Client: The target is an XRE family transcriptional regulator from Comamonadaceae, or possibly one domain of it, and the binder is an antibody Fv.

Target sequence: MDNLKTRILGMKTEERDQLASSAGTTRGLLNQIAFGGKQIELGLADCFVALLPGLTLDGIPLTERARRQAKVRASAKRRRPAVAEAEQGV

Starting design: VH: QVQLVESGPGLVQPSQSLSITCTVSGFSLTVYAVHWVRQSPGKGLEWLGVIYAFGGTDYNAAFISRLSITKDNSKSQVFFKMNSLQPNDTAVYYCDRKIFGSDDPSYWGQGTLVTVSA VL: DVLMTQSPLSLPVSLGDQASISCRSSQTLLDPYGINFLEWYLQKPGQSPKLLIYKGSNRDYGVPDRFSGSGSGTDFTLKISRVEAEDLGVYYCFQHVNDKYTFGGGTKLEIK

This is the structural model for those sequences.
């Protein structure tokens, strides 16, 4: 399925190196995510979501703590209407 | 449903070029790499090359001087071109969506037989 | 290049026998994090190859317990504890270290 593991496995090594550099991590960590089942924290997960078009947090192997943080963050967004958020961003 | 279908010429004369089109469905070429493999009675399975999601390629060193793999993501097509065919290039050629090092399902095309006249 | 050497090339067996197939690489397939980039495939007549073992020893989903992979680094073994008729075909080892991809020469498992 289209998730972080699949995206990494679809990349050439040079592209994996570029992704790792852009996200502030290493190719070794990317290999652990793709082959080793490594779970990551929300900060690094947000970097991958920003760097890989169409990827969402649902496609990222999150630690238990990161899953809780993401759930709390999503609940807070639902309590603030999107229109109010857009106006407040000014 | 994931599917890959090779379309090739069948018969090729010595020294001519081989062009095979792999048409894919059920997945995006912008996410998955596509590999090319051939099988001959004398050599078994031979890995030939790959085109990655972002368009990079790798080739088997024995073929790099005469093999080119390209793609059109919007048409869901991968193009395999090999120059200077000889009789020992007679084989069944496959494209596949294979994720190596994972238990994810592999999907192979049906294969296309390419015969190079002696 | 990474060279892959399989032995034997042909392995005649009787049904119910144990079979053992060897694969050796010219370079280590073990990465610094302990992952072996080695797979085993079975190709039955008229079919596409099917994954049996990945990461050297992990059985693919639905692969019977009688198949086991072992070894690390440069030396790998596939064992079949009790050969059944459905196991006949050609077995290939395969490596994928650092965007290099190599099949072994194959081992034909066939009835004596």

With residues numbered sequentially along each chain, how does the starting design sit?

Consultant: Every structure and binding outcome here is a computed prediction, not an assay measurement. Heavy-chain CDR-H2 lies along target residues G10 to E15, where heavy-chain Y52 and F54 provide packing and heavy-chain D58 forms a salt bridge with target K12. Heavy-chain V31 and Y32 meet the target's N-terminal end. Light-chain I35, F37, K55 and H96 gather around target F35, and light-chain D99 hydrogen-bonds to target T13.

Client: What does heavy-chain A33V+Y52R do?

Consultant: It is predicted to be very harmful. Heavy-chain A33, in CDR-H1, only grazes target G10, while heavy-chain Y52 rests against target G10, M11 and K12. The variant has no reliable pose, so its contacts are unknown. Valine may crowd a small space and arginine may repel the target's lysine, but this design cannot separate the two effects.

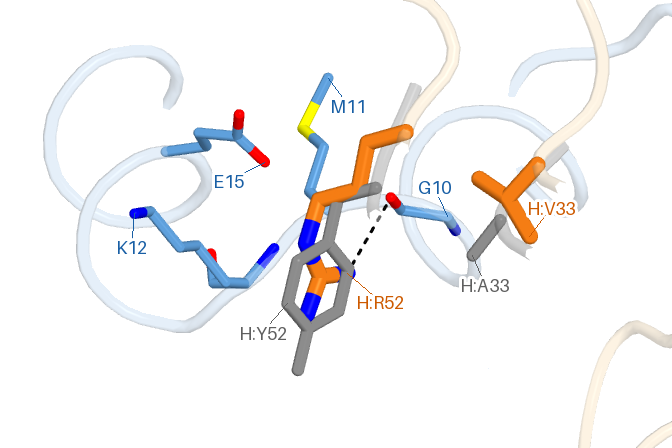
Heavy-chain A33V+Y52R near target G10, M11, K12 and E15, with old side chains in gray, new ones in orange and target residues in blue. Only one of the repeated predictions is pictured each time, with dashes for its possible hydrogen bonds; the description keeps to bonds found in a majority of the models.

Client: What about heavy-chain G56M, in CDR-H2?

Consultant: Predicted binding is reduced. The glycine hardly reaches target E15, whereas methionine lies against target K12, E14 and E15 and makes a backbone hydrogen bond to E15. However, heavy-chain Y52 loses its packing on target G10, and heavy-chain T57 loses its backbone hydrogen bond to target K12. Fitting the larger side chain may cost more than it returns in this setting. The starting design remains the working design.

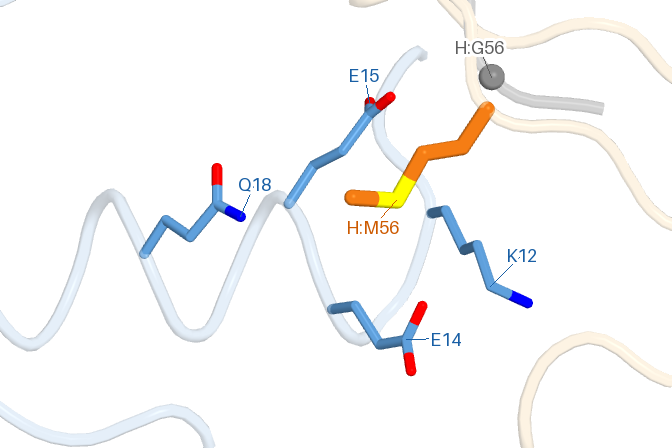
Heavy-chain G56M beside target K12, E14, E15 and Q18.

Client: And light-chain D99Y?

Consultant: Predicted affinity is much lower. This CDR-L3 aspartate hydrogen-bonds to both the backbone and the side chain of target T13. Tyrosine still touches T13 and adds packing and a hydrogen bond with target R16, but both bonds to T13 disappear. Heavy-chain Y32 and A53 also gain some packing. The carboxylate's hold on T13 seems to be worth more than all these additions.

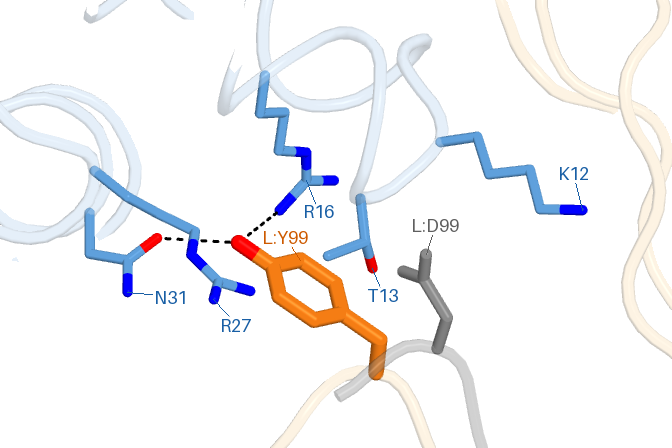
Light-chain D99Y with target K12, T13, R16, R27 and N31.

Client: How does heavy-chain F100P fare?

Consultant: It is predicted to be helpful, and it enters the working design. At this CDR-H3 position, phenylalanine and proline alike only brush target L9 and F35. Elsewhere, light-chain Y33 loses its contact with target Q32. The contacts do not explain the gain, though proline restricts the backbone and might steady the loop.

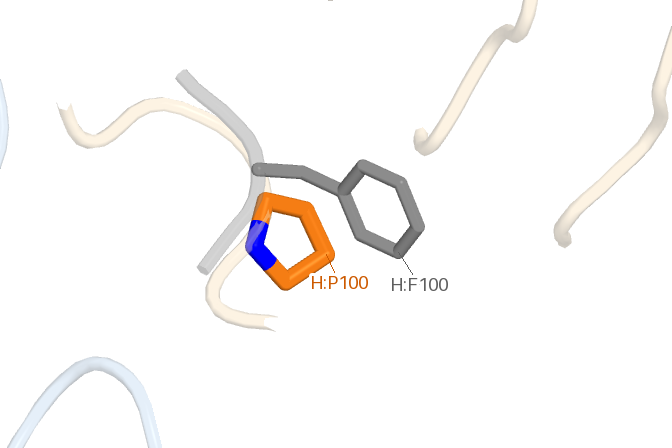
Heavy-chain F100P, with no target residue near enough to be drawn.

Client: What happens with heavy-chain G56M + light-chain D99E?

Consultant: Predicted binding is improved, and both substitutions are carried forward. Glutamate keeps the aspartate's two hydrogen bonds to target T13 and, being one carbon longer, also forms a salt bridge with target K12, although it sits near the like charge of target E14. Methionine again covers target K12, E14 and E15, and the backbones of heavy-chain F54, G55 and M56 now all hydrogen-bond to E15. Heavy-chain T57 loses its bond to target K12, light-chain K55 its bond to target F35, and light-chain Y33 its packing on target G28.

Heavy-chain G56M alone underperforms in silico, so it is tempting to credit the glutamate. But that substitution is not tested alone, and heavy-chain P100 is now present, so the gain belongs to the pair.

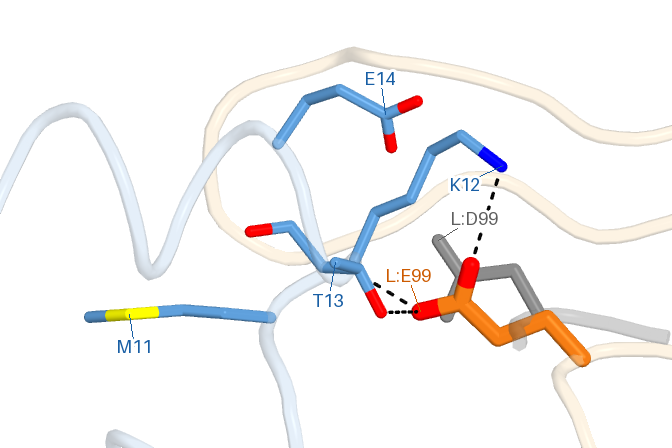
Light-chain D99E beside target M11, K12, T13 and E14.

Client: What about heavy-chain F54G?

Consultant: It is predicted to be strongly deleterious. In the working design, the phenylalanine nestles against target M11, E15 and L52, whereas glycine scarcely contacts E15. The backbone hydrogen bonds from heavy-chain positions 54, 55 and 56 to E15 all vanish, and renewed contact between light-chain K55 and target F35 does not compensate. The ring probably both covers a hydrophobic patch and positions the loop.

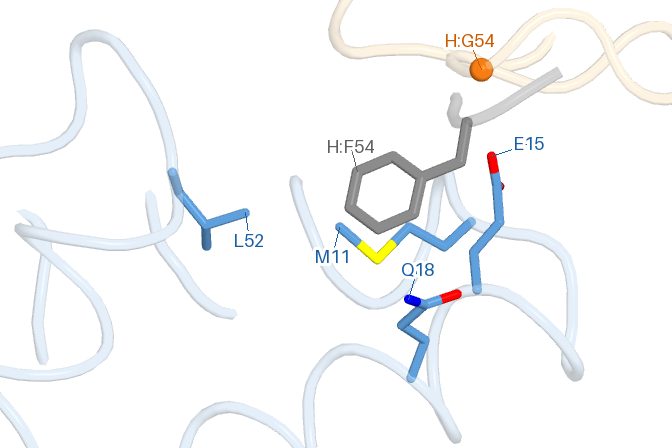
Heavy-chain F54G with target M11, E15, Q18 and L52.

Client: And heavy-chain Y32F+I99G?

Consultant: Predicted binding is essentially unchanged, and the pair is not adopted. Phenylalanine preserves the tyrosine's packing on target T6 but, lacking the hydroxyl, gives up the hydrogen bond to the backbone of target M1. Glycine in CDR-H3 loses the isoleucine's contact with target L9. Both interactions appear dispensable, unless the substitutions have effects that cancel.

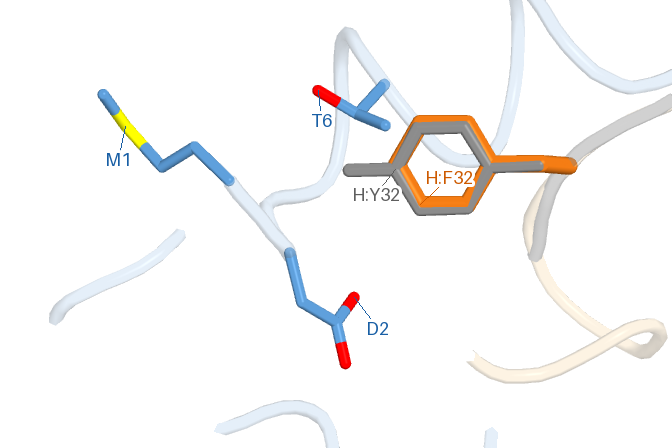
Heavy-chain Y32F near target M1, D2 and T6.

Client: What does heavy-chain Y52R do on its own?

Consultant: Predicted affinity is far lower. The tyrosine lies against target M11 and K12, and with arginine the binder cannot be placed with confidence. An aromatic face suits methionine and the aliphatic stem of lysine, while a flexible cation probably fits that surface poorly and brings like charges together.

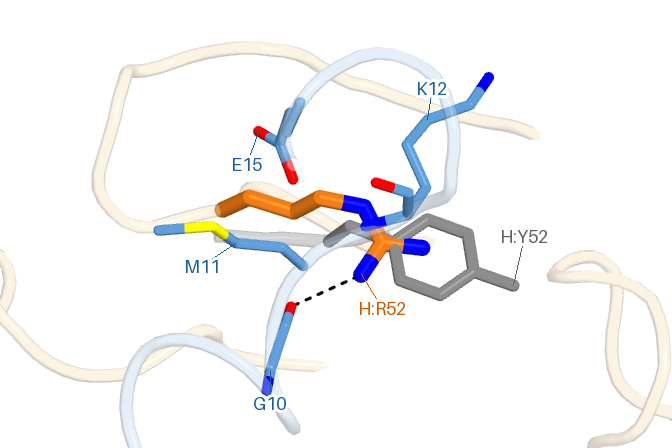
Heavy-chain Y52R with target G10, M11, K12 and E15.

Client: How about heavy-chain V31F, in CDR-H1?

Consultant: It underperforms badly in silico. Valine touches both target D2 and R7, but phenylalanine retains only R7. A compact side chain may fit this spot better than a bulky ring, though that one lost contact is a thin explanation for so large a drop.

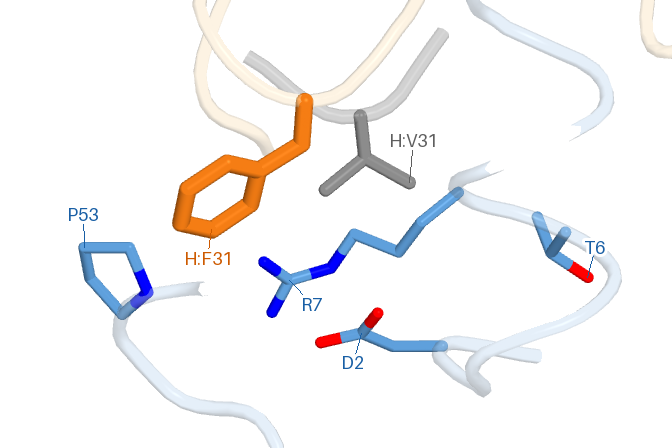
Heavy-chain V31F near target D2, T6, R7 and P53.

Client: And heavy-chain Y52L?

Consultant: It is predicted to be very harmful. The tyrosine's packing on target M11 and K12 gives way to a complex with no dependable pose. Leucine is hydrophobic and uncharged, so hydrophobicity alone seems insufficient here. The flat ring, its reach or its hydroxyl may be needed.

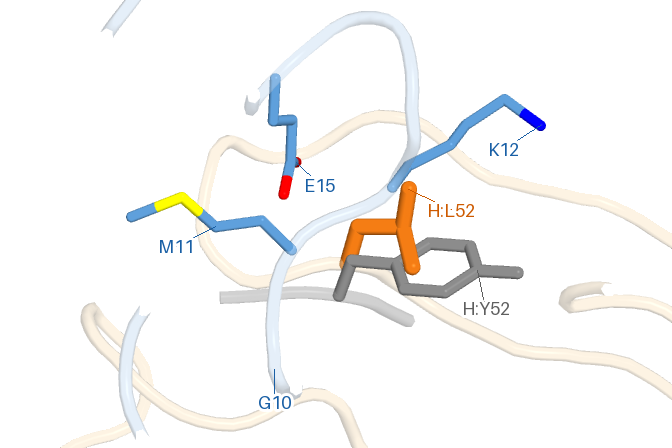
Heavy-chain Y52L laid onto the earlier design's pose, with target G10, M11, K12 and E15.

Client: What does heavy-chain F54Y do?

Consultant: Predicted binding is sharply reduced. Tyrosine keeps the packing on target M11 and E15 and the backbone hydrogen bond to E15, but loses target L52. The only chemical difference is a hydroxyl at the ring's tip, which suggests that this end of the ring meets a snug, nonpolar spot with little tolerance for a polar group.

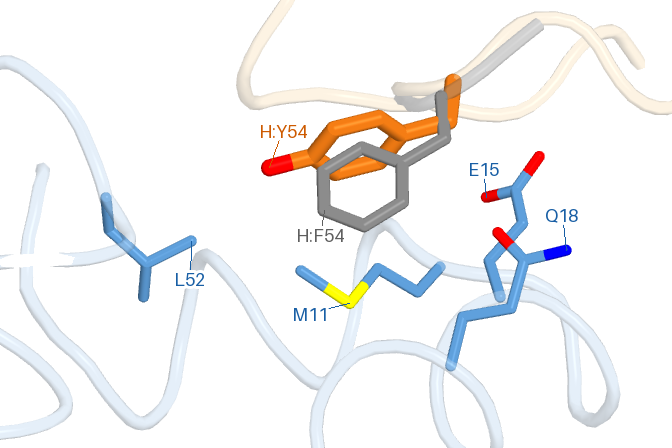
Heavy-chain F54Y beside target M11, E15, Q18 and L52.

Client: What about heavy-chain F54R+D58R?

Consultant: The pair is predicted to be highly deleterious, and no trustworthy pose emerges. One substitution removes the ring that covers target M11 and L52. The other turns the salt-bridge partner of target K12 into a like charge. Either could plausibly account for the loss, and their shares cannot be told apart.

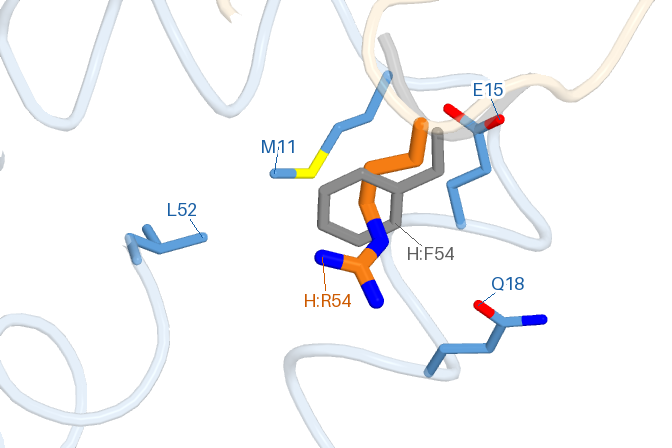
Heavy-chain F54R overlaid on the earlier design's pose, with target M11, E15, Q18 and L52.

Client: How does heavy-chain Y52E fare?

Consultant: Predicted affinity is much lower. Glutamate could in principle pair with target K12, but the binder's placement becomes uncertain. It offers little to replace the tyrosine's packing on target M11 and K12. Since both charges fare poorly, this position seems to depend on side-chain shape more than on charge pairing.

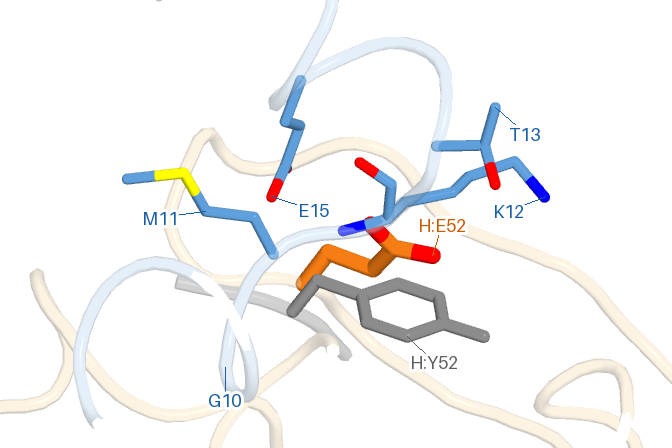
Heavy-chain Y52E placed on the earlier design's pose, with target G10, M11, K12, T13 and E15.

Client: And heavy-chain V31L+Y52F?

Consultant: This design greatly underperforms the working design in silico and has no reliable pose. Leucine enlarges the side chain that meets target D2 and R7, while phenylalanine removes the hydroxyl from the ring on target M11 and K12. Both positions are sensitive to other single substitutions, so this does not establish that the hydroxyl is essential.

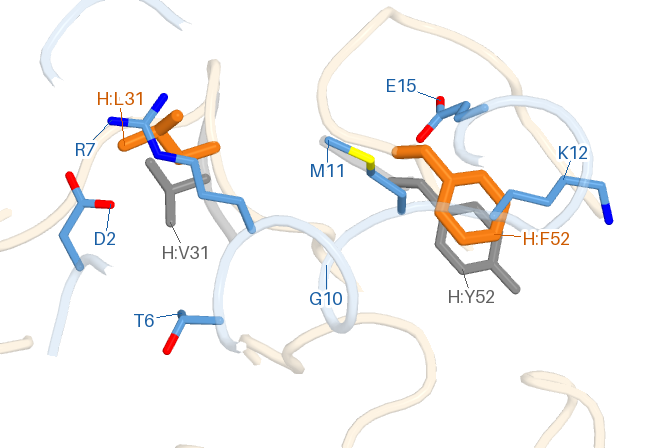
Heavy-chain V31L+Y52F laid onto the earlier design's pose, with target D2, R7, M11, K12 and their neighbours.

Client: What happens with heavy-chain A53V?

Consultant: It is predicted to be beneficial, and it joins the working design. The CDR-H2 alanine contributes a backbone-to-backbone hydrogen bond with target G10. Valine keeps it, adds packing against target G10 and M11, and gains a backbone hydrogen bond to target E15. Heavy-chain A33 also settles against target G10, and light-chain Y33 against target G36. The two extra methyl groups probably fill spare room beside the target's G10, which has no side chain.

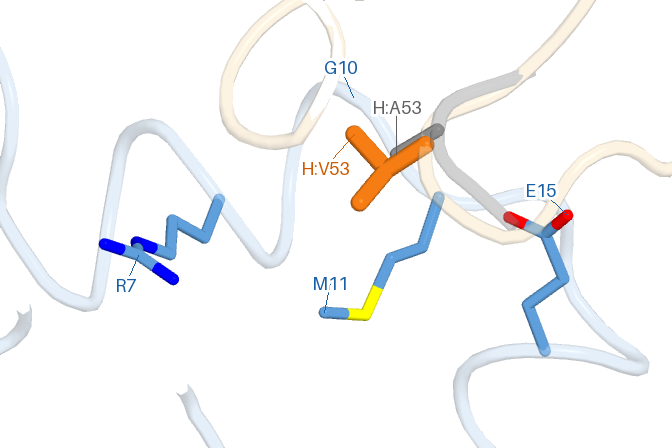
Heavy-chain A53V beside target R7, G10, M11 and E15.

Client: What about heavy-chain D58F?

Consultant: Predicted binding is greatly reduced. Phenylalanine cannot reproduce the aspartate's salt bridge with target K12, and no convincing pose is found. As a single substitution, it supports a need for the acid, though the ring's bulk may also contribute.

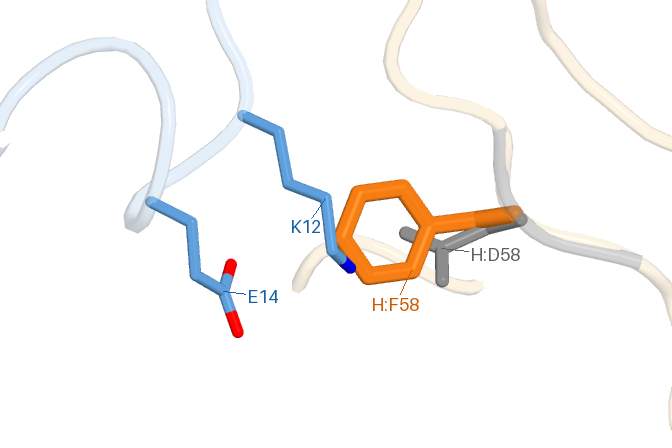
Heavy-chain D58F overlaid on the earlier design's pose, with target K12 and E14.

Client: And heavy-chain Y52L, now with valine next to it?

Consultant: It is again predicted to be very harmful, and the working design stands. Tyrosine still rests on target M11 and K12, while the leucine variant again lacks a credible pose. The added packing from heavy-chain V53 apparently cannot stand in for the tyrosine.

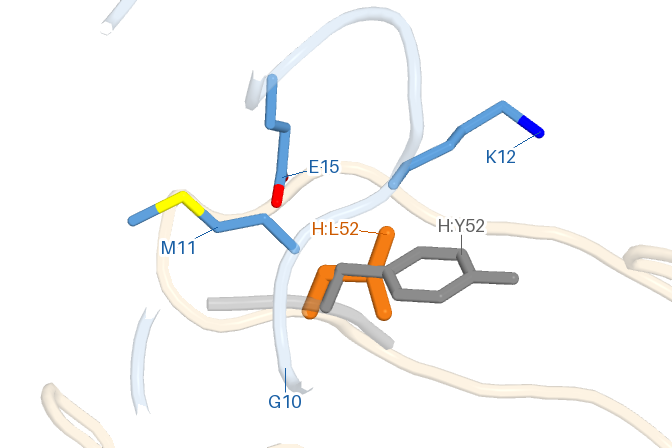
Heavy-chain Y52L placed on the earlier design's pose, near target G10, M11, K12 and E15.

Client: Which design comes out best overall?

Consultant: The one with heavy-chain A53V+G56M+F100P and light-chain D99E. It far outperforms the starting design in silico, and its interface is predicted with confidence.

Final design: VH: QVQLVESGPGLVQPSQSLSITCTVSGFSLTVYAVHWVRQSPGKGLEWLGVIYVFGMTDYNAAFISRLSITKDNSKSQVFFKMNSLQPNDTAVYYCDRKIPGSDDPSYWGQGTLVTVSA VL: DVLMTQSPLSLPVSLGDQASISCRSSQTLLDPYGINFLEWYLQKPGQSPKLLIYKGSNRDYGVPDRFSGSGSGTDFTLKISRVEAEDLGVYYCFQHVNEKYTFGGGTKLEIK

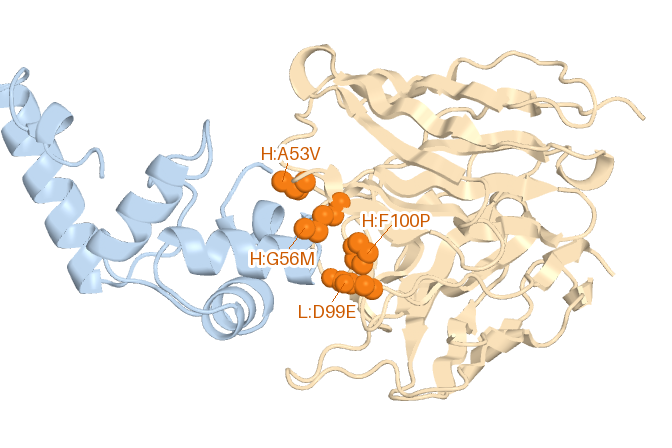
The whole final complex, with the target in pale blue, the binder in pale orange and side chains that differ from the start as orange spheres.

Client: So what does this target want from a binder?

Consultant: The predictions favor a close fit around target G10 to E15, mostly from CDR-H2. On the heavy chain, that means tyrosine at 52 against target M11 and K12, a compact valine at 53 over target G10, and phenylalanine at 54 reaching target M11 and L52. The backbone of heavy-chain 53 to 56 hydrogen-bonds to target E15.

They also favor acids around target K12: aspartate at heavy-chain 58 and glutamate at light-chain 99, which holds target T13 as well. That glutamate and heavy-chain M56 are supported only as a pair. Proline is preferred to phenylalanine at heavy-chain 100 for reasons the contacts leave open, and valine suits heavy-chain 31. Light-chain Y33, I35 and F37 cover target F35, though their importance is untested, while heavy-chain 32 and 99 look tolerant.

The predictions argue against leucine or a charged residue at heavy-chain 52, removing or hydroxylating the ring at heavy-chain 54, a bulky ring at heavy-chain 31, and trading either acid for an aromatic residue.